Researcher: The target is a cupin domain-containing protein: MTANLARMQKANFVDEDEYELITIGRITKRMVTLEGASALLVRFPVGASVTEDAVKTGILDTDMCPMPHVAYILQGSLGVRQRSGSEEEFSAGDLMMLPPEHEAWTVGDEDCVFIEFMRGTSDVYDYWPEH

The starting minibinder is: MEFFKILGASSKEELLEKIEELAKKPGSTRDEDRSQAIKFFKENGNDVFLTAVVRRKPNKRDPRYDDRYVSVFIQRGNRVTRYRFIVEKRR

Predicted structure:
């Protein structure tokens, strides 16, 4: 029987004990996971891009990001190009939806910061000490 | 499905070994008590993005041992799953 999930939950992008830091070249992602949902606080520094930070580093073995994204832009601007050649720029205040297969880069002289949202599942533990 | 089979491992200890090998590759991060592994791959034709973090902590009951706290994050499409486990290793 699945436990009742009616309780309130929270997580914090600032407390290092509550997020997991993921680094892709110069790009950073702070991942928090709640039961049923996950979010990433993503920072593209000035000069960062999928090509320079994910493709040329060997993390991706293709020339574009294959993962979809839904995100809210908090700061700066992100340029995005699809494989078709279509381009768009997303700036602070935009809700962004990216299909698979895109290049992305920081626009201008300010870091781009956004919160990406994903569906999560319950943790699977073998063993994890409790407080 | 047994969680450790995501990279073809037959045990959690073998999965840790595969993660630590991946953490040596370019684009991965290591420091004294933390390793990060990242791998993008196809699973039955579908894109999978794996990240893993290993944190090293001294065993409180026996200082001859370290515990490896492993978190594995698997993204498929817009969904992420987290697996967590511990492997006890001699220093």
């Amino acid at each position: 029987m699945t436990a009742n999930l009616a309780r309130m939950q929270k997580a914090n992008f600032v407390d290092e004990d509550e997020y997991e830091l993921i680094t892709i070249g110069r790009i950073t992602k702070r991942m928090v996971t709640l039961e049923g949902a996950s979010a990433l606080l993503v920072r593209f520094p000035v000069g960062a891009s999928v090509t320079e930070d994910a493709v040329k580093t060997g993390i991706l073995d293709t020339d574009m990001c294959p993962m979809p994204h839904v995100a809210y832009i908090l700061q700066g601007s992100l340029g995005v190009r699809q494989r078709s050649g279509s381009e768009e720029e997303f700036s602070a205040g935009d809700l962004m939806m990216l299909p698979p297969e895109h290049e992305a880069w920081t626009v201008g002289d300010e870091d781009c910061v956004f919160i990406e949202f994903m569906r999560g599942t319950s943790d699977v533990y073998d063993y994890w000490p409790e407080h | 499905m047994e969680f450790f089979k995501i990279l073809g491992a037959s045990s959690k200890e073998e999965l840790l070994e595969k993660i630590e090998e991946l953490a040596k590759k370019p684009g991965s991060t290591r420091d004294e008590d933390r390793s990060q592994a990242i791998k993008f791959f196809k699973e039955n034709g579908n894109d999978v993005f794996l990240t893993a973090v290993v944190r090293r902590k001294p065993n409180k009951r026996d200082p001859r041992y370290d515990d490896r706290y492993v978190s594995v994050f698997i993204q498929r499409g817009n969904r992420v799953t987290r697996y967590r486990f511990i492997v006890e290793k001699r220093r």

Modeller: All structures and binding outcomes here are computed predictions, not assay measurements.

Researcher: In the binder's first two strands, Arg34 and Arg55 form salt bridges with target Glu20, and Asp47 rests against target Pro66. Does combining R34F, D47M and R55H help or hurt?

Modeller: It hurts predicted binding, and no reliable pose emerges. Removing both positive charges beside Glu20 is a plausible cause, though D47M may contribute.

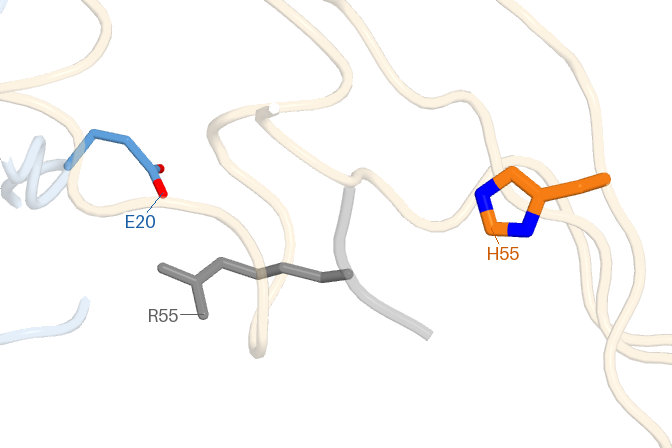
R55H overlaid on the parent pose near target Glu20, with the old side chain gray, the new one orange and target residues blue. Throughout, dashed lines are the polar contacts of just the one model drawn; the description keeps to bonds found in a majority of the models.

Researcher: Binder Ile38 contacts target Ile59. On the binder's fourth strand, Arg82 grazes target Thr33 and residues 122–125, while Arg84 lies against target Trp128. What would you anticipate from I38A, R82K and R84V?

Modeller: A steep predicted decline, with the binder's placement uncertain. Shorter side chains may give up packing against Ile59 and Trp128.

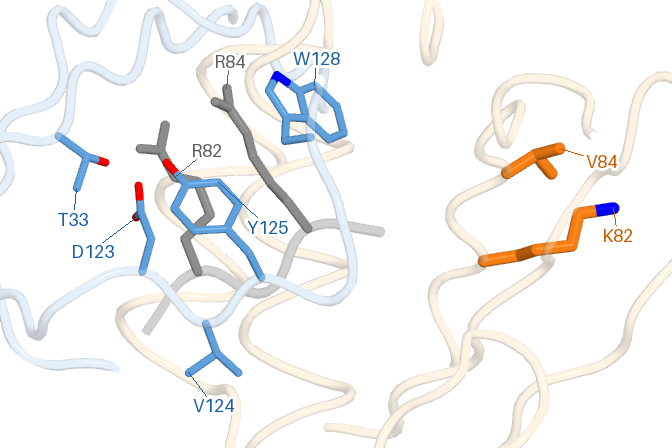
R82K and R84V overlaid on the parent pose, near target Thr33, Tyr125 and Trp128.

Researcher: Tyr69, on the binder's third strand, touches target Trp128 and Pro129. Is Y69R stronger or weaker than the parent sequence?

Modeller: Neither; predicted binding is equivalent, so the parent stays. Arginine still meets Trp128, perhaps because its flat, charged end suits an aromatic ring.

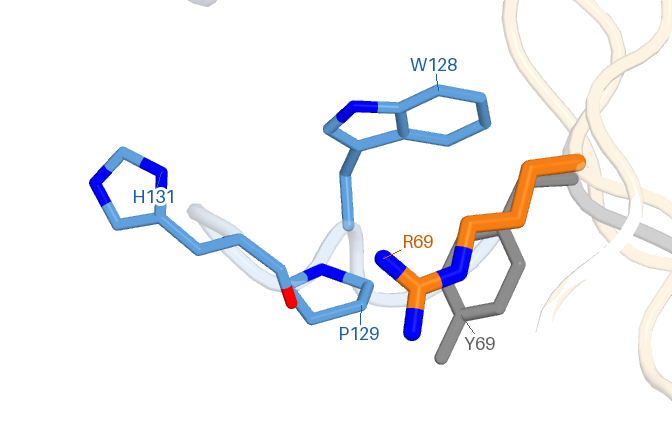
Y69R beside target Trp128, Pro129 and His131.

Researcher: Phe40, on the binder's first strand, sits against target Leu60 and Pro66. Would F40H bind any differently?

Modeller: Yes, more strongly in the prediction, and it becomes the parent sequence. Histidine keeps only Pro66, while binder Arg82 settles against target Thr33. The local contacts don't explain the gain.

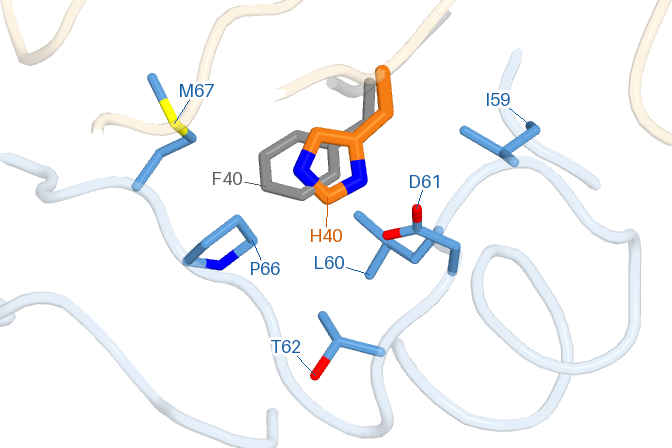
F40H beside target Ile59, Leu60, Pro66 and Met67.

Researcher: Binder loop residue Ser28 has no stable contact, Asp47 touches target Pro66 near the like-charged Glu101, and fourth-strand Arg79 brushes target Arg119 and Thr121. What happens with S28N, D47P and R79E?

Modeller: Predicted binding gets much weaker, with no dependable pose. Easing charge repulsion would seem helpful, so the cause is unclear.

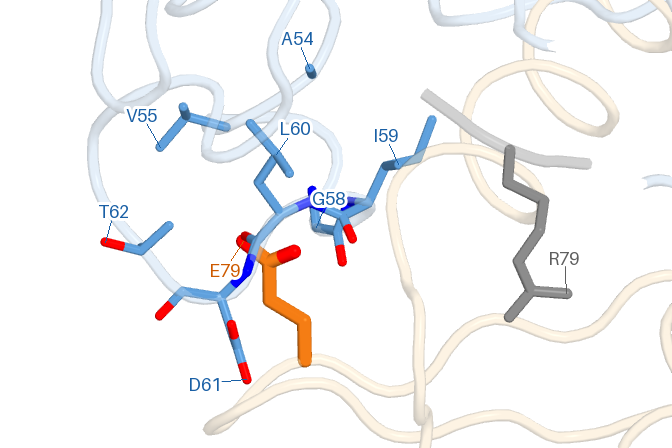
R79E overlaid on the parent pose, with target Ala54, Val55 and Gly58 through Thr62.

Researcher: Binder Ser71 grazes target Glu20, loop Gly77 grazes target Met67 and Pro68, and Arg79 skims target Arg119. Binder Arg82 touches target Thr33 and pairs backbones with Asp123. I only have budget for improvements. Does S71V, G77W, R79I and R82M together qualify?

Modeller: It doesn't; predicted binding falls sharply, leaving no clear pose. Tryptophan might strain a loop that needs glycine's flexibility, but any of the four could be responsible.

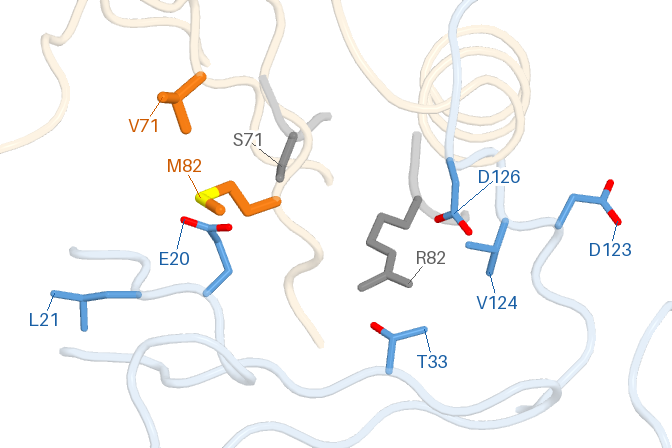
R82M and S71V overlaid on the parent pose, near target Glu20, Thr33 and Asp123.

Researcher: In the current parent sequence, Tyr69 has no lasting target contact. Does Y69R help or hurt here?

Modeller: Neither, by prediction. Arginine reaches target Trp128 and Pro129 and hydrogen-bonds to the His131 backbone. These lie at the chain's end, where contacts may be worth little.

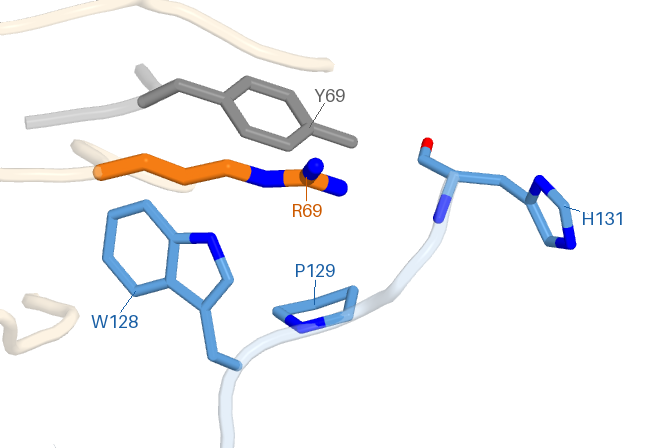
Y69R with target Trp128, Pro129 and His131.

Researcher: Binder Leu15, in the second helix, has no stable contact, while loop residues Pro26 and Thr29 brush target Thr57 and Thr23, respectively. What do you expect from L15M, P26N and T29L?

Modeller: A large decline in computed binding, without a trustworthy pose. An altered loop shape is possible, but such light contacts don't explain it.

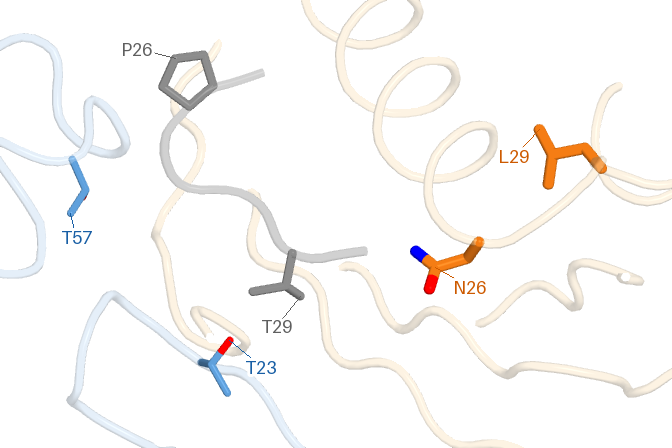
P26N and T29L overlaid on the parent pose, near target Thr23 and Thr57.

Researcher: Binder Tyr69 still lacks a steady partner, Arg79 skims target Arg119, and Arg82 meets target Thr33 and Asp123. Do Y69R, R79E and R82T make a stronger binder or a weaker one?

Modeller: A stronger one, as modelled, and all three carry forward. Arg69 touches target Trp128, Glu79 forms a salt bridge with target Arg119, and Thr82 adds a backbone hydrogen bond with target Thr121. Binder Arg55 also gains bonds to the target backbone at Glu16 and Tyr19. Charge matching and threonine's preference for strands may both contribute.

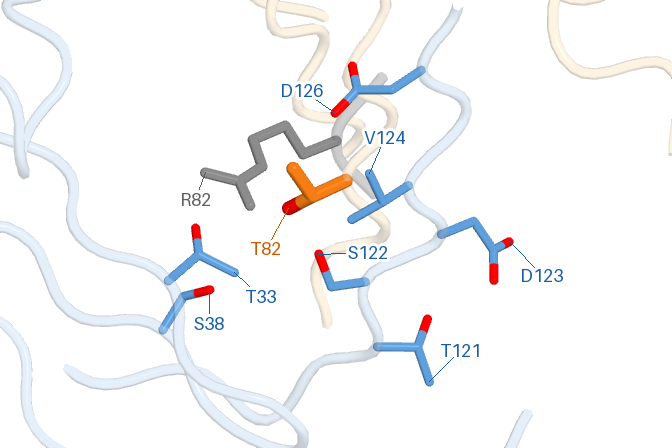
R82T beside target Thr33, Thr121 and Asp123.

Researcher: Binder His40 touches target Pro66, Arg69 touches target Trp128, Ser71 hydrogen-bonds to target Glu20, and Glu88 has no regular partner. Would H40N, R69P, S71D and E88A alter binding?

Modeller: Yes, it is predicted to be far weaker, with no settled pose. Proline could disrupt the third strand, and aspartate could repel Glu20.

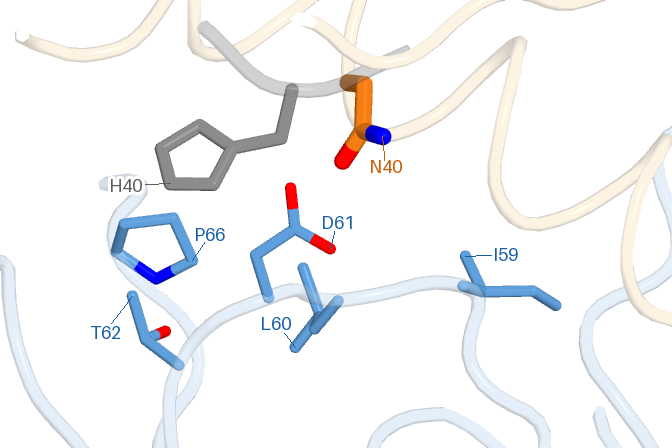
H40N overlaid on the parent pose, near target Leu60 and Pro66.

Researcher: Binder Arg34 bonds to target Leu21's backbone. Fourth-strand Val80 contacts target Met31 and Met118 and pairs backbones with Arg119 and Thr121, while binder Glu88 remains unengaged. What happens with R34K, V80Q and E88I?

Modeller: Predicted binding is roughly unchanged. Lys34 forms a salt bridge with target Glu20, and Gln80 keeps valine's contacts while bonding to target Ser38. Binder Arg55 loses its bonds to the target backbone, possibly offsetting those gains.

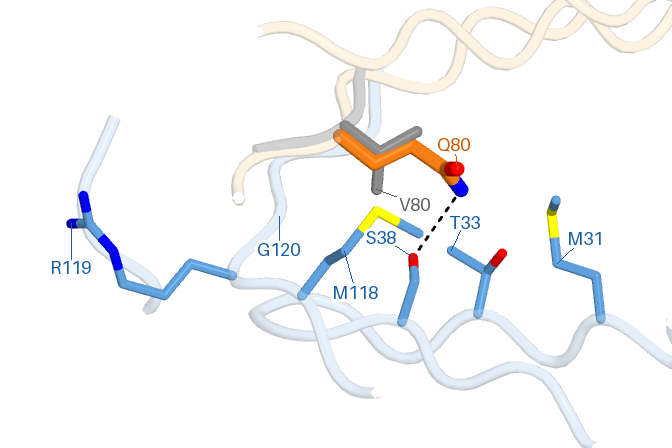
V80Q beside target Met31, Ser38 and Met118.

Researcher: Binder His40 rests on target Pro66. Does the reversal H40F earn a place in my budget?

Modeller: It doesn't; predicted binding goes down. Phenylalanine keeps Pro66, but binder Phe49 loses target Leu60. Perhaps the two rings accommodate each other poorly.

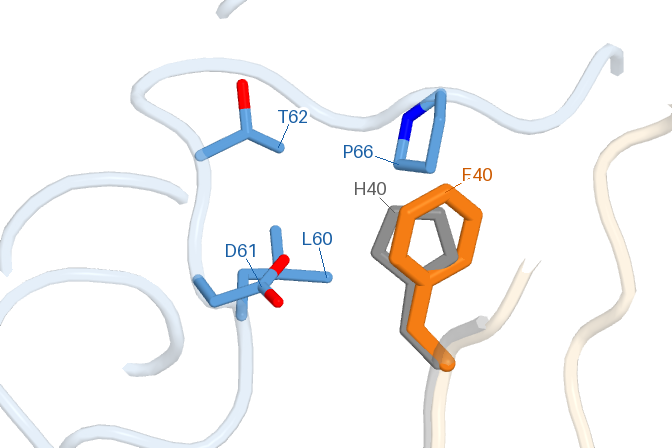
H40F beside target Leu60 and Pro66.

Researcher: Phe49, on the binder's second strand, lies against target Leu60 and Met67. Does F49Q help or hurt?

Modeller: Neither, in the prediction. Glutamine retains Met67. Binder Asp47 leaves target Pro66, while binder Gly27 gains a backbone bond with target Thr57. The ring seems dispensable.

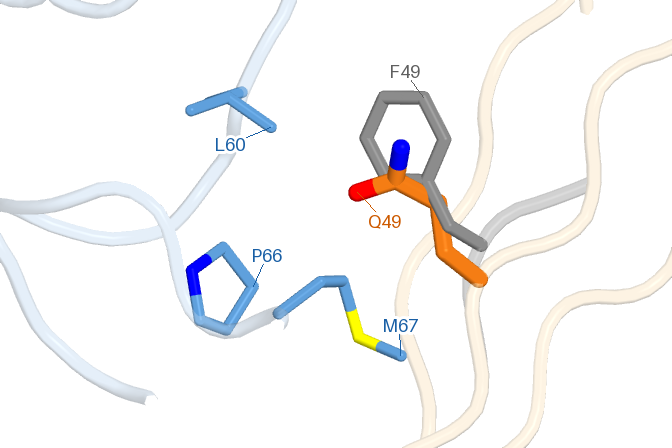
F49Q beside target Leu60, Pro66 and Met67.

Researcher: Binder Glu79 has its salt bridge with target Arg119. What would you anticipate from E79W?

Modeller: Essentially the same predicted binding. Tryptophan spreads over target Arg119, Gly120 and Thr121, so packing may compensate for the lost charge pair.

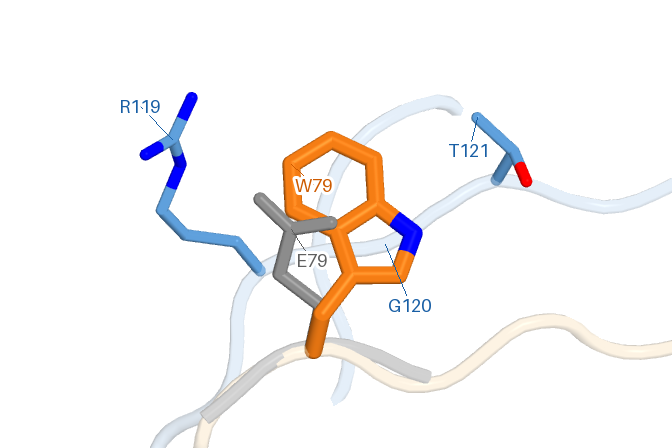
E79W beside target Arg119, Gly120 and Thr121.

Researcher: Binder Ser28 has no stable contact, His40 and Asp47 touch target Pro66, and Phe49 touches target Leu60 and Met67. Is a variant with S28N, H40F, D47P and F49Q stronger or weaker?

Modeller: Stronger, by prediction, and it becomes the parent sequence. Phe40 now covers target Ile59, Leu60, Pro66 and Met67. Pro47 keeps Pro66 without a negative charge near target Glu101, Gln49 keeps Met67, and Asn28 grazes Ile59. Each change has appeared in a flat or weaker variant, so context seems important. New neighbours may let Phe40 fit this hydrophobic patch.

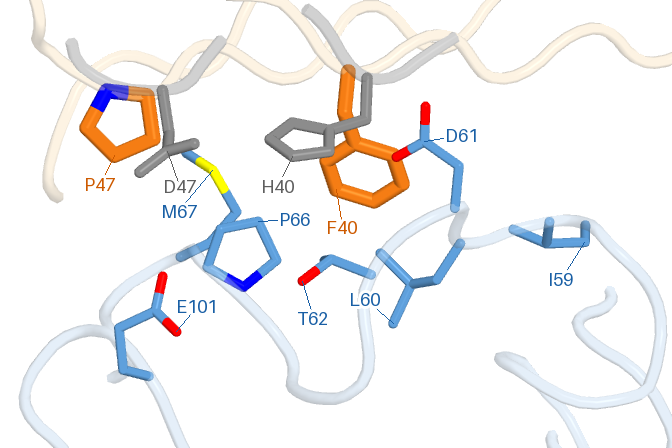
H40F and D47P with target Ile59, Leu60, Pro66, Met67 and Glu101.

Researcher: Binder Arg84 now pairs backbones with target Asp126. Would R84V alone bind any differently?

Modeller: Yes, far more weakly as computed, with no reliable placement. Valine could make the same backbone bond, so that contact doesn't explain it. Arginine's length or charge may matter, which would also fit the earlier decline involving R84V.

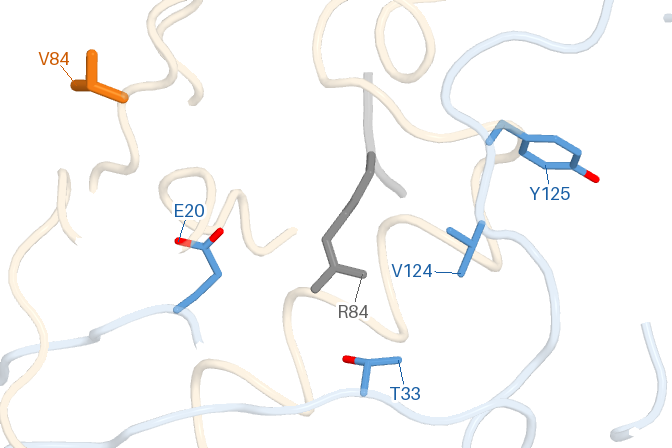
R84V overlaid on the parent pose, with target Thr33, Val124 and Tyr125.

Researcher: Phe73, on the binder's third strand, contacts target Glu20 and Met31. What happens with F73Y?

Modeller: Nothing much; predicted binding holds level. Tyrosine keeps both contacts and hydrogen-bonds to Glu20, but binder Thr29 and Gln36 lose bonds to target Thr23, perhaps cancelling the benefit.

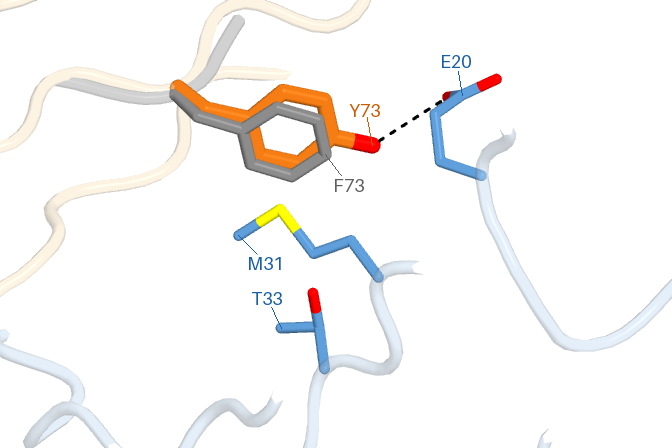
F73Y beside target Glu20, Met31 and Thr33.

Researcher: Binder Thr29 hydrogen-bonds to target Thr23, second-strand Val48 brushes target Met67, and Gly77 brushes target Met67 and Pro68. Does combining T29I, V48L and G77K qualify for my budget?

Modeller: It doesn't; predicted binding drops steeply, and the pose is unresolved. Isoleucine lacks threonine's hydroxyl, and lysine may crowd the glycine loop, but neither effect is isolated.

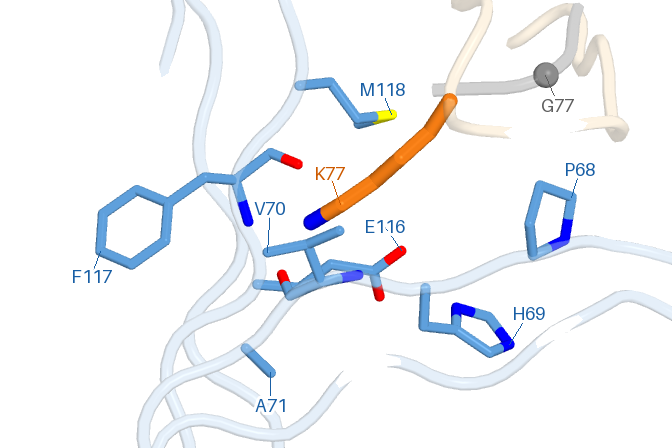
G77K overlaid on the parent pose, near target Pro68, Glu116 and Met118.

Researcher: Which design ranks best overall?

Modeller: The one carrying S28N, D47P, F49Q, Y69R, R79E and R82T, with Phe40 restored. It is predicted to bind far better than the start: MEFFKILGASSKEELLEKIEELAKKPGNTRDEDRSQAIKFFKENGNPVQLTAVVRRKPNKRDPRYDDRRVSVFIQRGNEVTTYRFIVEKRR

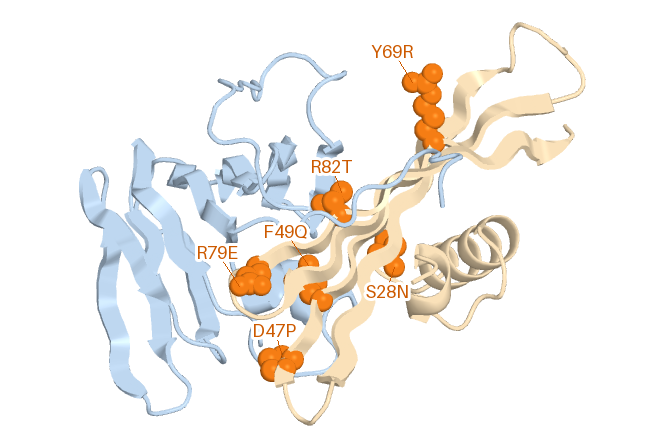
The final complex, with the target pale blue, the binder pale orange and side chains that differ from the start as orange spheres.

Researcher: What does this target want from a binder?

Modeller: The predictions favor backbone pairing between binder residues 78–84 and the target stretch from Arg119 to Asp126. Along that binder segment, they accept glutamate or tryptophan at 79, valine or glutamine at 80 and threonine at 82, and strongly prefer arginine to valine at 84.

They also favor covering the target's hydrophobic Ile59, Leu60, Pro66 and Met67 with binder Phe40, accompanied by Asn28, Pro47 and Gln49. Without those companions, histidine does better at 40. Around target Glu20, the best design keeps a positive Arg55, a small polar Ser71 and an aromatic ring at 73.

The predictions caution against removing both binder arginines near Glu20, putting proline at 69 or an acid at 71, making Thr29 hydrophobic, or enlarging Gly77, although each of those warnings comes from combined changes.